# A minibinder against ClpS

ClpS is the bacterial adaptor protein that delivers substrates to the ATP-dependent Clp protease. The site considered here is a helical face of ClpS and the strand beside it.

Target sequence: MSTREKTSEDLLVDEKLVSQKEIVLYNDDVNTFDHVIETLIYACEHTPEQAEQCSLIVHYNGKCTVKTGPYNDLKPRCTMLLDAGLNAEII

Starting sequence of the 75-residue minibinder: SSLREEMEMIEEIAEKMERRAKKAGNPKLAKKFKKVLKKTQKILKRKPNPSAAEVREEMKELIDVLIEWLRAQLQ

Predicted complex (target, then binder):
């Protein structure tokens, strides 16, 4: 009777689906507060309060984690941020 | 904006966020926001405008607590 083993592909998929990644937004000198706030609301589903707080943190601290979750959720959100001209990445 | 206006913004945010942290059942963060609020209010009661160093210090304190707050919300 053979022992069942997870394939490398199965383990990689499981880690990707459950692992917590972060989108980090970086400060820039180009985009307005209003543009950053509006983008965070639709891309990351922030409340207006969260988006305002993140924008303030980014401005004064240089960067802010704006969303956490599995990569499959974060990739389209990060793409929306980049398409809006913001400087963001998944880490 | 002026240094006084920036300090008033810090006061407004700290006051709001103390209330929000209390309502969310997080007395530890509420106490941290209250500490920023009280220090900011003391500075604003003085007749002279706050210095740039005072605004920078209070803004950093506010931002540090906001980072803690947002991390708690993202969990």
């Amino acid at each position: 009777m053979s022992t069942r083993e997870k394939t490398s592909e199965d383990l990689l998929v499981d880690e990707k689906l459950v692992s917590q990644k972060e989108i980090v937004l970086y400060n820039d000198d180009v985009n307005t507060f209003d543009h950053v706030i509006e983008t965070l609301i639709y891309a990351c589903e922030h409340t207006p309060e969260q988006a305002e707080q993140c924008s303030l943190i980014v401005h004064y601290n240089g960067k802010c984690t704006v969303k956490t979750g599995p990569y499959n959720d974060l990739k389209p959100r990060c793409t929306m941020l980049l398409d809006a001209g913001l400087n963001a990445e998944i880490i | 904006s002026s240094l006084r206006e920036e300090m008033e913004m810090i006061e407004e945010i700290a006051e709001k966020m103390e209330r929000r942290a209390k309502k969310a059942g997080n007395p530890k963060l509420a106490k941290k926001f209250k500490k920023v609020l009280k220090k900011t209010q003391k500075i604003l009661k003085r007749k002279p405008n706050p210095s740039a160093a005072e605004v920078r210090e209070e803004m950093k304190e506010l931002i540090d607590v906001l980072i803690e707050w947002l991390r708690a919300q993202l969990q």

On the target helix, Leu56, Ile57 and Tyr60 form a hydrophobic patch, with Glu49, Gln50, Glu52 and Gln53 making a polar edge. Target residues Cys64 to Thr68 form the strand. The starting binder lays Met59, Ile63, Leu66, Ile67, Leu70 and Leu74 of its helix 3 along the site, while Met17 and Arg20 of its helix 1 meet the polar edge.

All structures and binding effects described here are computed, and none has been tested experimentally. Each trial makes substitutions in the template, meaning the best design so far. Residues belong to the binder unless identified as the target's.

## Where helices 1 and 3 meet the target helix

Trial 1. Once Ile13 to Asn and Met59 to Glu are introduced, the design is predicted to become a much weaker binder. In the template, Ile13 grazes target Leu56 and Met59 rests against target Tyr60. The variant cannot be placed reliably on the target. An amide and a carboxylate are probably poor partners for this hydrophobic surface, though their effects cannot be separated.

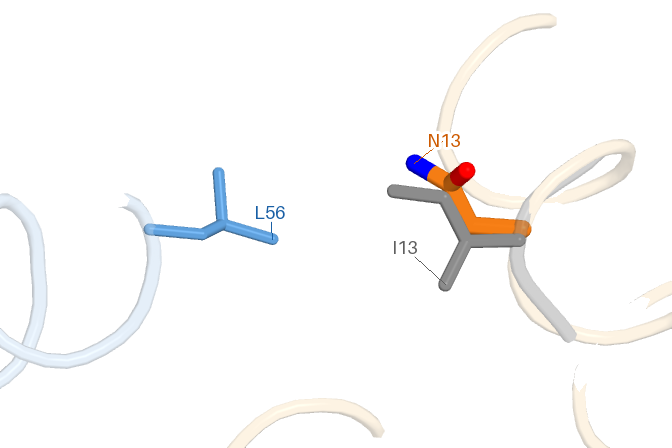
Ile13 to Asn near target Leu56, with the variant laid onto the template's pose, the old side chain in gray, the new one in orange and the target residue in blue. Here and below, any dashes link polar atoms that lie close in one sampled model; the text counts only contacts that most of the models share.

Trial 2. For Lys16 to Tyr with Leu66 to Asn, predicted binding to the target is far lower. Lys16 lies at the fringe of target Glu49 and Glu52, and Leu66 sits against target Gln53 and Ile57. No dependable binding arrangement emerges for the variant. It gives up both a positive charge near acidic residues and a nonpolar side chain in mid-interface, and either loss could matter.

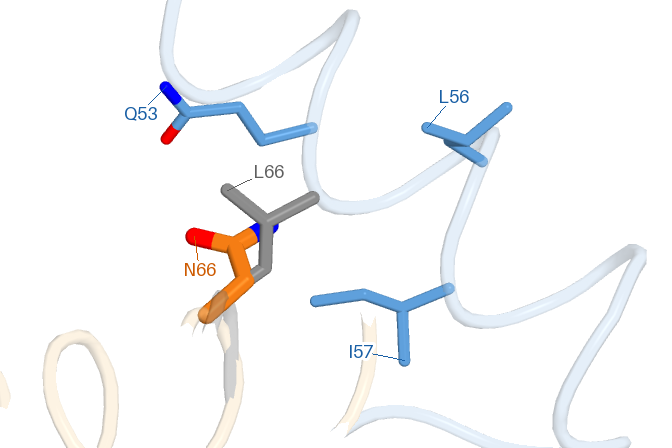
Leu66 to Asn, laid onto the template's pose, with target Gln53, Leu56 and Ile57.

Trial 3. Relative to the template, Arg20 to Ile and Leu66 to Ala make the design a far poorer predicted binder. Arg20 forms a salt bridge with target Glu49, which isoleucine cannot do, and alanine has little of leucine's reach toward target Gln53 and Ile57. The variant's position on the target is uncertain, so these explanations rest on the template's contacts alone.

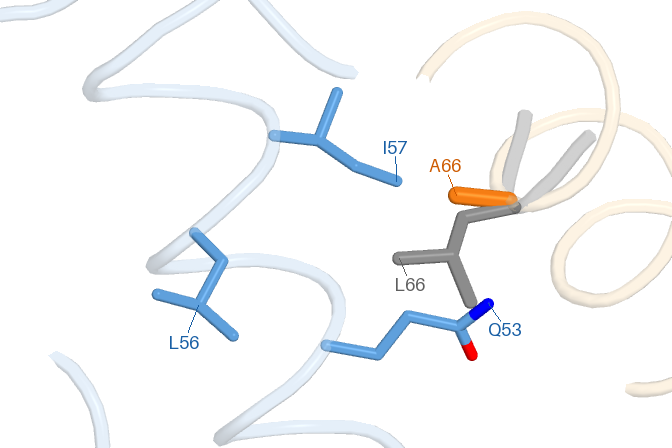
Leu66 to Ala with target Gln53, Leu56 and Ile57.

Trial 4. The sequence containing Met17 to Gln is predicted to bind the target more tightly. Methionine simply leans on target Gln53, whereas glutamine, of similar length, hydrogen-bonds to it. Giving that amide a polar partner plausibly explains the gain. Nearby, Ile13 settles against target Leu56 and Lys16 gains a salt bridge with target Glu52, while Arg20 trades its salt bridge with target Glu49 for a packing contact. This variant becomes the template.

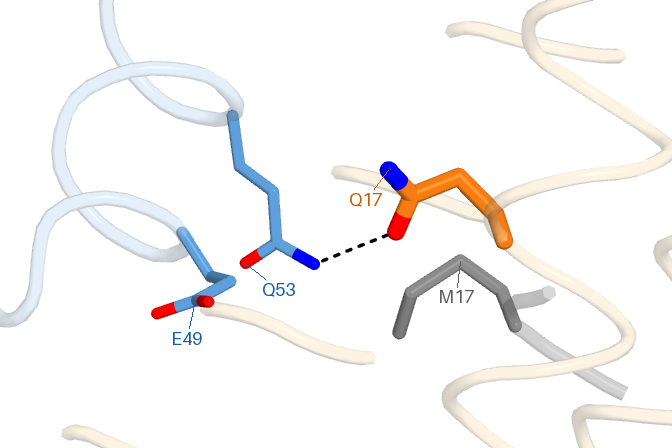
Met17 to Gln with target Glu49 and Gln53.

## Along helix 3, from the hydrophobic patch to the strand

Trial 5. The Trp69 to Tyr variant is built from the template, and it is predicted to be the weaker binder. Trp69 only brushes target Gln53, and tyrosine makes fuller contact with it. However, Gln73 loses a hydrogen bond to target Gln50, and Leu74 comes away from target Thr65. The closer local fit seems to be outweighed by losses farther along the helix.

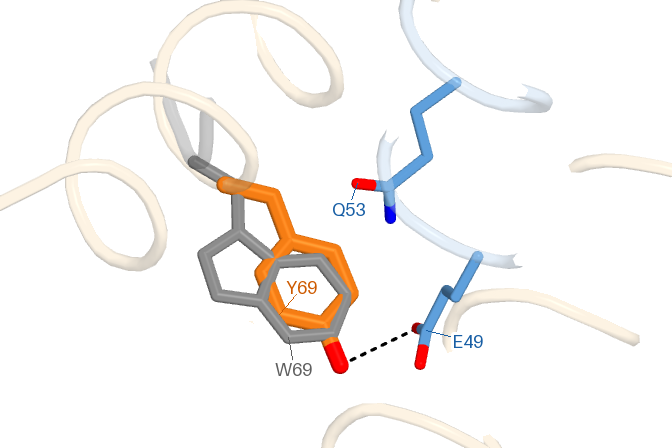
Trp69 to Tyr with target Glu49 and Gln53.

Trial 6. With Ile63 to Tyr in place, the target is expected to be engaged far worse than by the template. Ile63 nestles among target Ile57, Tyr60 and Asn61, and the tyrosine variant has no well-defined place on the target. The likely reason is that this space cannot hold a long, rigid ring tipped with a hydroxyl.

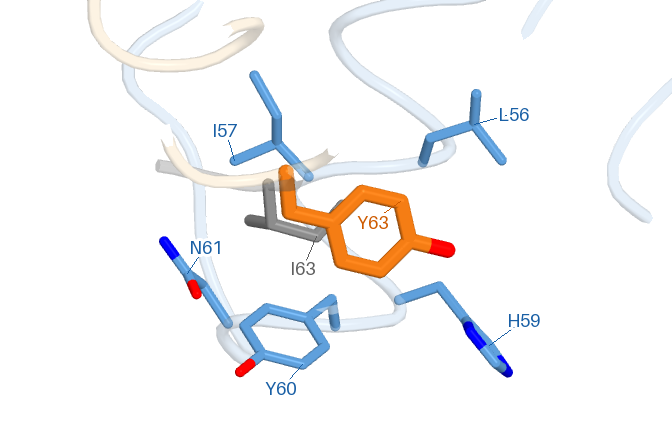
Ile63 to Tyr with target Leu56, Ile57, His59, Tyr60 and Asn61.

Trial 7. Once Gln73 to Met is introduced, the design becomes a much weaker binder in the prediction. Gln73 lies against target Gln50 and hydrogen-bonds to both it and target Gln53. Methionine keeps the packing but loses the hydrogen bonds. As at position 17, the target's glutamines appear to prefer an amide to a nonpolar side chain of similar size.

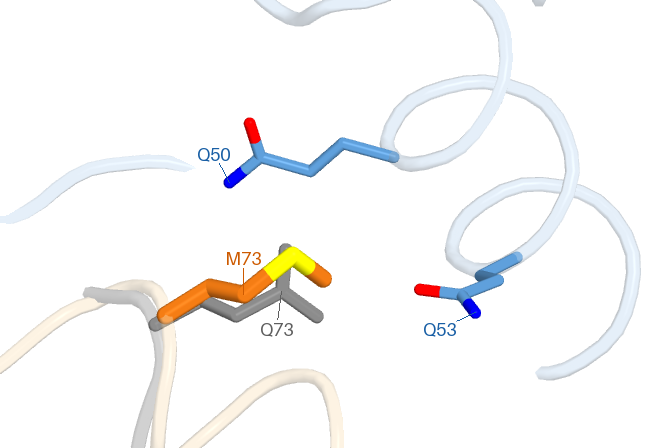
Gln73 to Met with target Gln50 and Gln53.

Trial 8. For Leu66 to Met with Leu74 to Gln, computed binding is far lower. Leu66 spans target Gln53, Leu56 and Ile57 in this template, and methionine drops the contact with target Gln53, to which Gln73 also loses its hydrogen bond. At the strand, Leu74 covers target Thr65 and Val66 and makes a backbone hydrogen bond to target Thr68. Gln74 instead hydrogen-bonds to the backbone of target Thr65. That new bond apparently does not repay the combined losses.

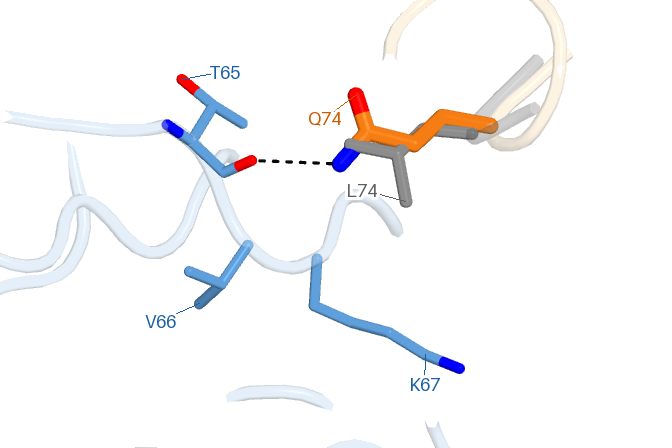
Leu74 to Gln with target Thr65, Val66 and Lys67.

Trial 9. Relative to the template, Arg20 to His and Leu74 to His make the design a poorer binder as modeled. Arg20 here lies along target Glu49 and forms a salt bridge with target Glu52, whereas His20 hardly reaches target Glu49. His74 replaces leucine's hold on the strand with a glancing contact at target Thr68. Both positions lose contact, so either may contribute.

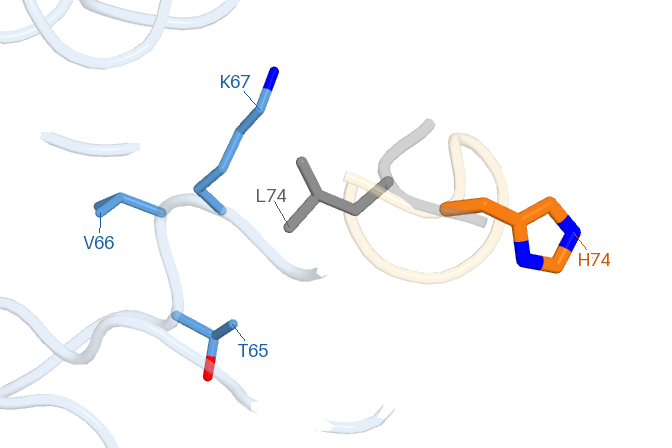
Leu74 to His with target Thr65, Val66 and Lys67.

Trial 10. The sequence containing Leu66 to Phe and Trp69 to Thr is predicted to bind far more loosely. Phenylalanine meets target Gln53, Leu56 and Ile57 just as leucine does, and position 69 stays marginal to target Gln53. Gln73 loses its hydrogen bond to that same residue. The bulkier ring may shift the helix, but the contacts do not fully explain so large a drop.

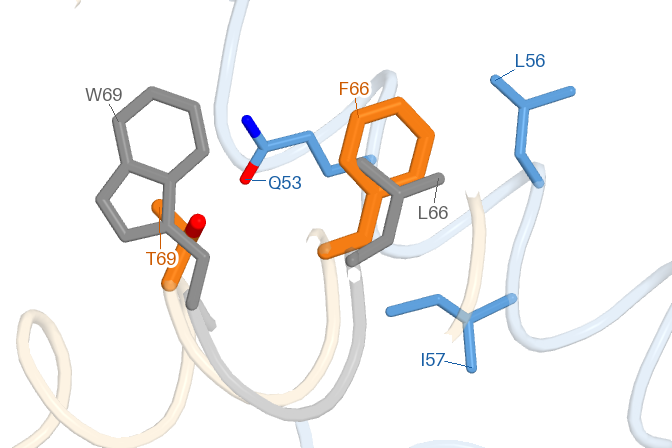
Leu66 to Phe and Trp69 to Thr with target Gln53, Leu56 and Ile57.

Trial 11. Built from the template, the variant with Met59 to Ile and Ile63 to Tyr is predicted to be much the weaker binder. Both original residues contact target Tyr60, with Ile63 also reaching target Ile57 and Asn61, and the variant yields no trustworthy complex. Tyr63 alone behaves this way in trial 6, so little can be learned about Ile59 except that it offers no rescue.

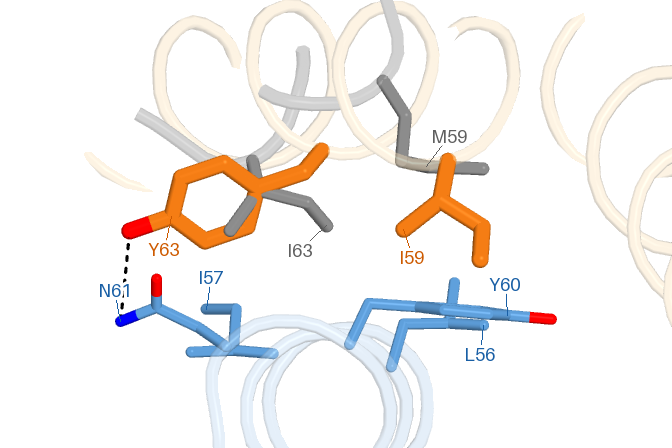
Ile63 to Tyr and Met59 to Ile with target Leu56, Ile57, Tyr60 and Asn61.

Trial 12. With Arg20 to Trp and Leu70 to Asn in place, the target is predicted to be engaged better than by the template. Tryptophan gives up arginine's salt bridge but lies across target Glu49 and Glu52, perhaps using the nonpolar stems of those side chains. Leu70 contacts target Cys54 and Ile57. Asparagine keeps the latter contact and adds a hydrogen bond to the backbone of target Thr65, a natural role for a short amide beside a strand.

Elsewhere, Ile67 gains contact with target Asn61 and Leu74 now rests against target Thr68, while Gln73 loses its hydrogen bond to target Gln50. Neither substitution is tested alone, so the credit belongs to the pair. Both join Gln17 in the new template.

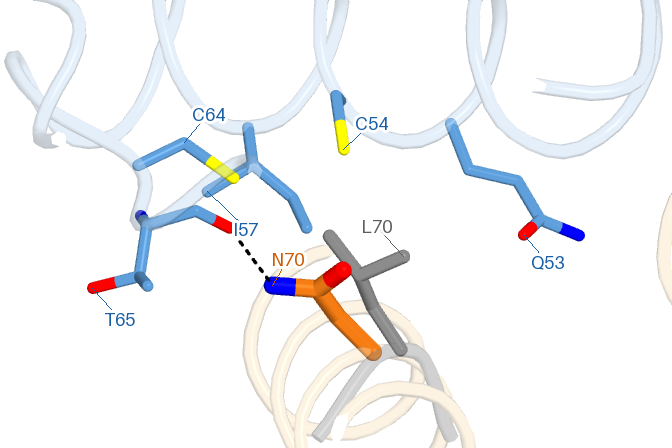
Leu70 to Asn with target Gln53, Cys54, Ile57, Cys64 and Thr65.

## Around target Tyr60, and the outer face of helix 1

Trial 13. Once Arg19 to Lys and Ile63 to Val are introduced, the design is expected to become a weaker binder. Neither residue at position 19 keeps steady contact with the target. Ile63 now bridges target Leu56 and Tyr60, whereas valine, one carbon smaller, meets target Tyr60 and Asn61. Reduced coverage of the hydrophobic patch is a plausible cause.

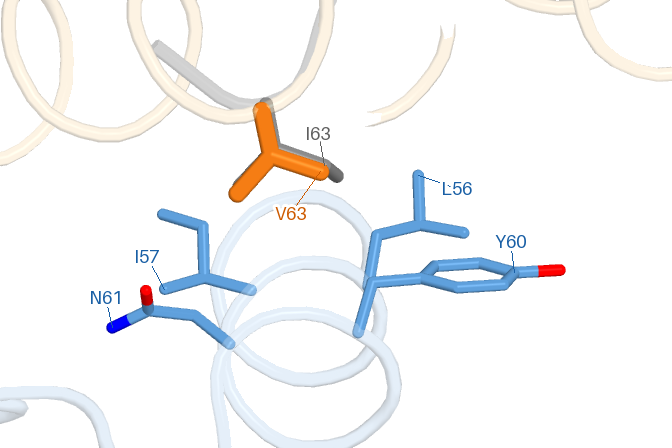
Ile63 to Val with target Leu56, Ile57, Tyr60 and Asn61.

Trial 14. For Arg19 to Lys alone, predicted binding is about steady. The positive charge is conserved, and neither side chain makes a lasting target contact. This points to Val63 as the source of the loss in trial 13. The template keeps Arg19.

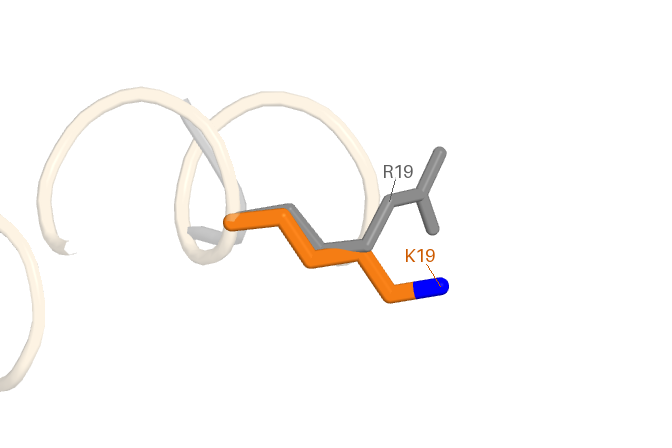
Arg19 to Lys, with no target residue close enough to be drawn.

Trial 15. Relative to the template, Glu15 to Arg and Ile63 to Val make the design a poorer predicted binder. Position 15 has no stable target contact with either charge. Val63 retains target Tyr60 but again misses target Leu56. An effect of the charge reversal cannot be excluded, but the repeated result suggests that valine is too short here.

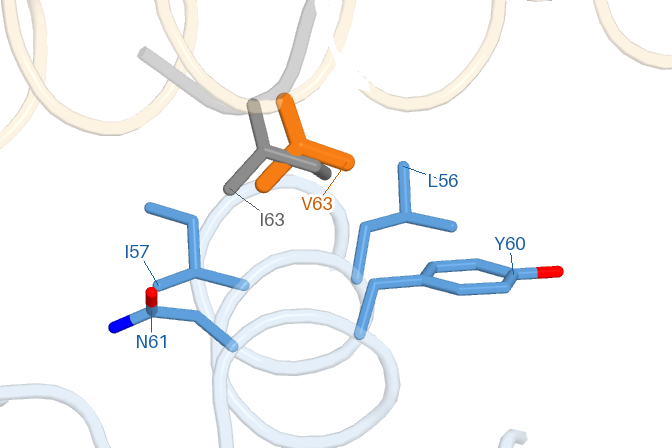
Ile63 to Val beside target Leu56, Ile57, Tyr60 and Asn61.

Trial 16. The sequence containing Met59 to Tyr is computed to bind the target more loosely. Both side chains lie against target Tyr60, so the contacts do not explain the difference. Flexible methionine may mold to the target's ring better than a second rigid ring can.

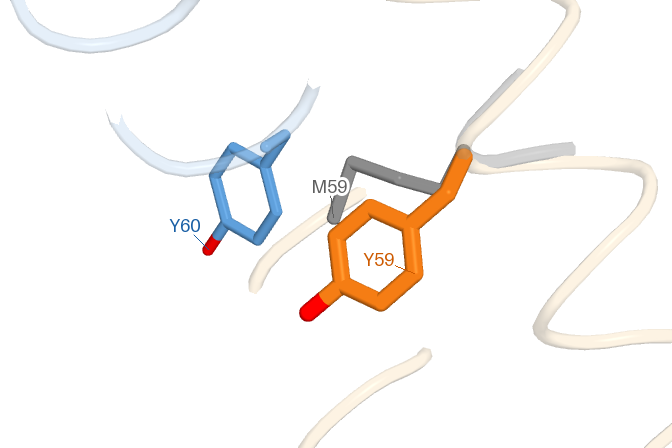
Met59 to Tyr with target Tyr60.

## Helix 3 at the polar edge

Trial 17. The Gln73 to Leu variant is built from the template, and it is the weaker binder by prediction. Leucine stays against target Gln50 but cannot make glutamine's hydrogen bond to target Gln53. Gln17 also loses its hydrogen bond to that residue, and Trp69 its packing there. Trp20 exchanges target Glu52 for target Gln53, and Ile63 gains target Asn61. Together with trial 7, this suggests that the amide at position 73 matters, possibly by helping to organize the contacts around it. The template is unchanged.

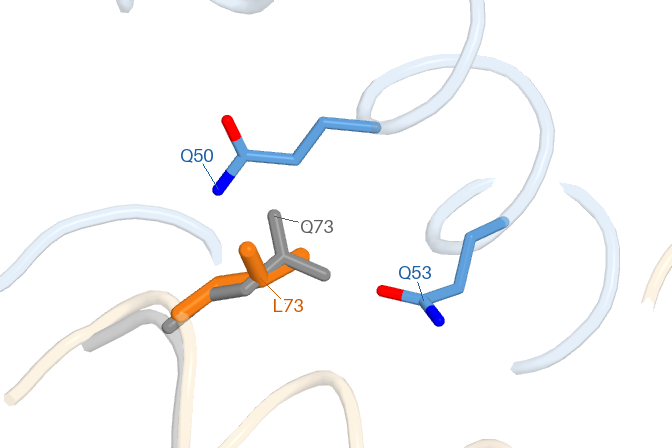
Gln73 to Leu with target Gln50 and Gln53.

## The whole interface

The best design overall comes from trial 12 and carries Met17 to Gln, Arg20 to Trp and Leu70 to Asn. It is predicted to bind far better than the starting design, and its interface is modeled with confidence.

Final sequence: SSLREEMEMIEEIAEKQERWAKKAGNPKLAKKFKKVLKKTQKILKRKPNPSAAEVREEMKELIDVLIEWNRAQLQ

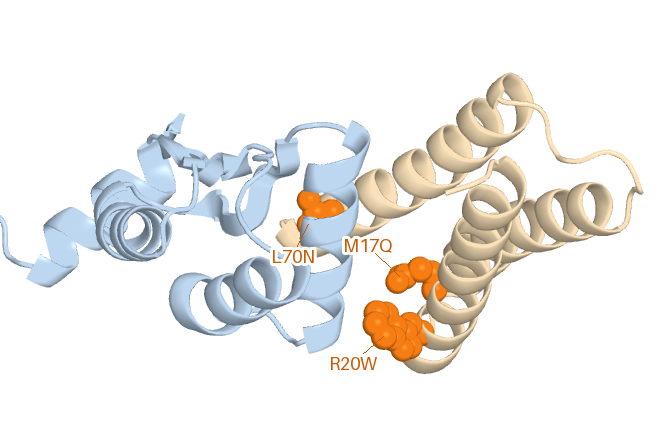
The final complex, with the target in pale blue, the binder in pale orange and the side chains that differ from the start as orange spheres.

Over the target's hydrophobic patch of Leu56, Ile57 and Tyr60, the predictions favor medium-sized nonpolar side chains: Met59, Ile63 and Leu66, accompanied by Ile13 and the untested Ile67. Fit appears especially important at position 63, where valine seems too small and tyrosine much too large. Every variant replacing Leu66 fares far worse, although each also carries a second substitution.

At the polar edge, the predictions favor glutamine at positions 17 and 73, each hydrogen-bonding to target Gln53, and tryptophan over tyrosine at 69. Lys16 supplies a salt bridge to target Glu52. Trp20 across the target's glutamates and Asn70 at the backbone of target Thr65 are favored as a pair. Leu74 holds the end of helix 3 against the strand.

The predictions argue against tyrosine at 59 or 63, a shorter side chain at 63, and nonpolar replacements for Gln73. On the less direct evidence of paired substitutions, they also discourage polar side chains at 13, 59, 66 and 74.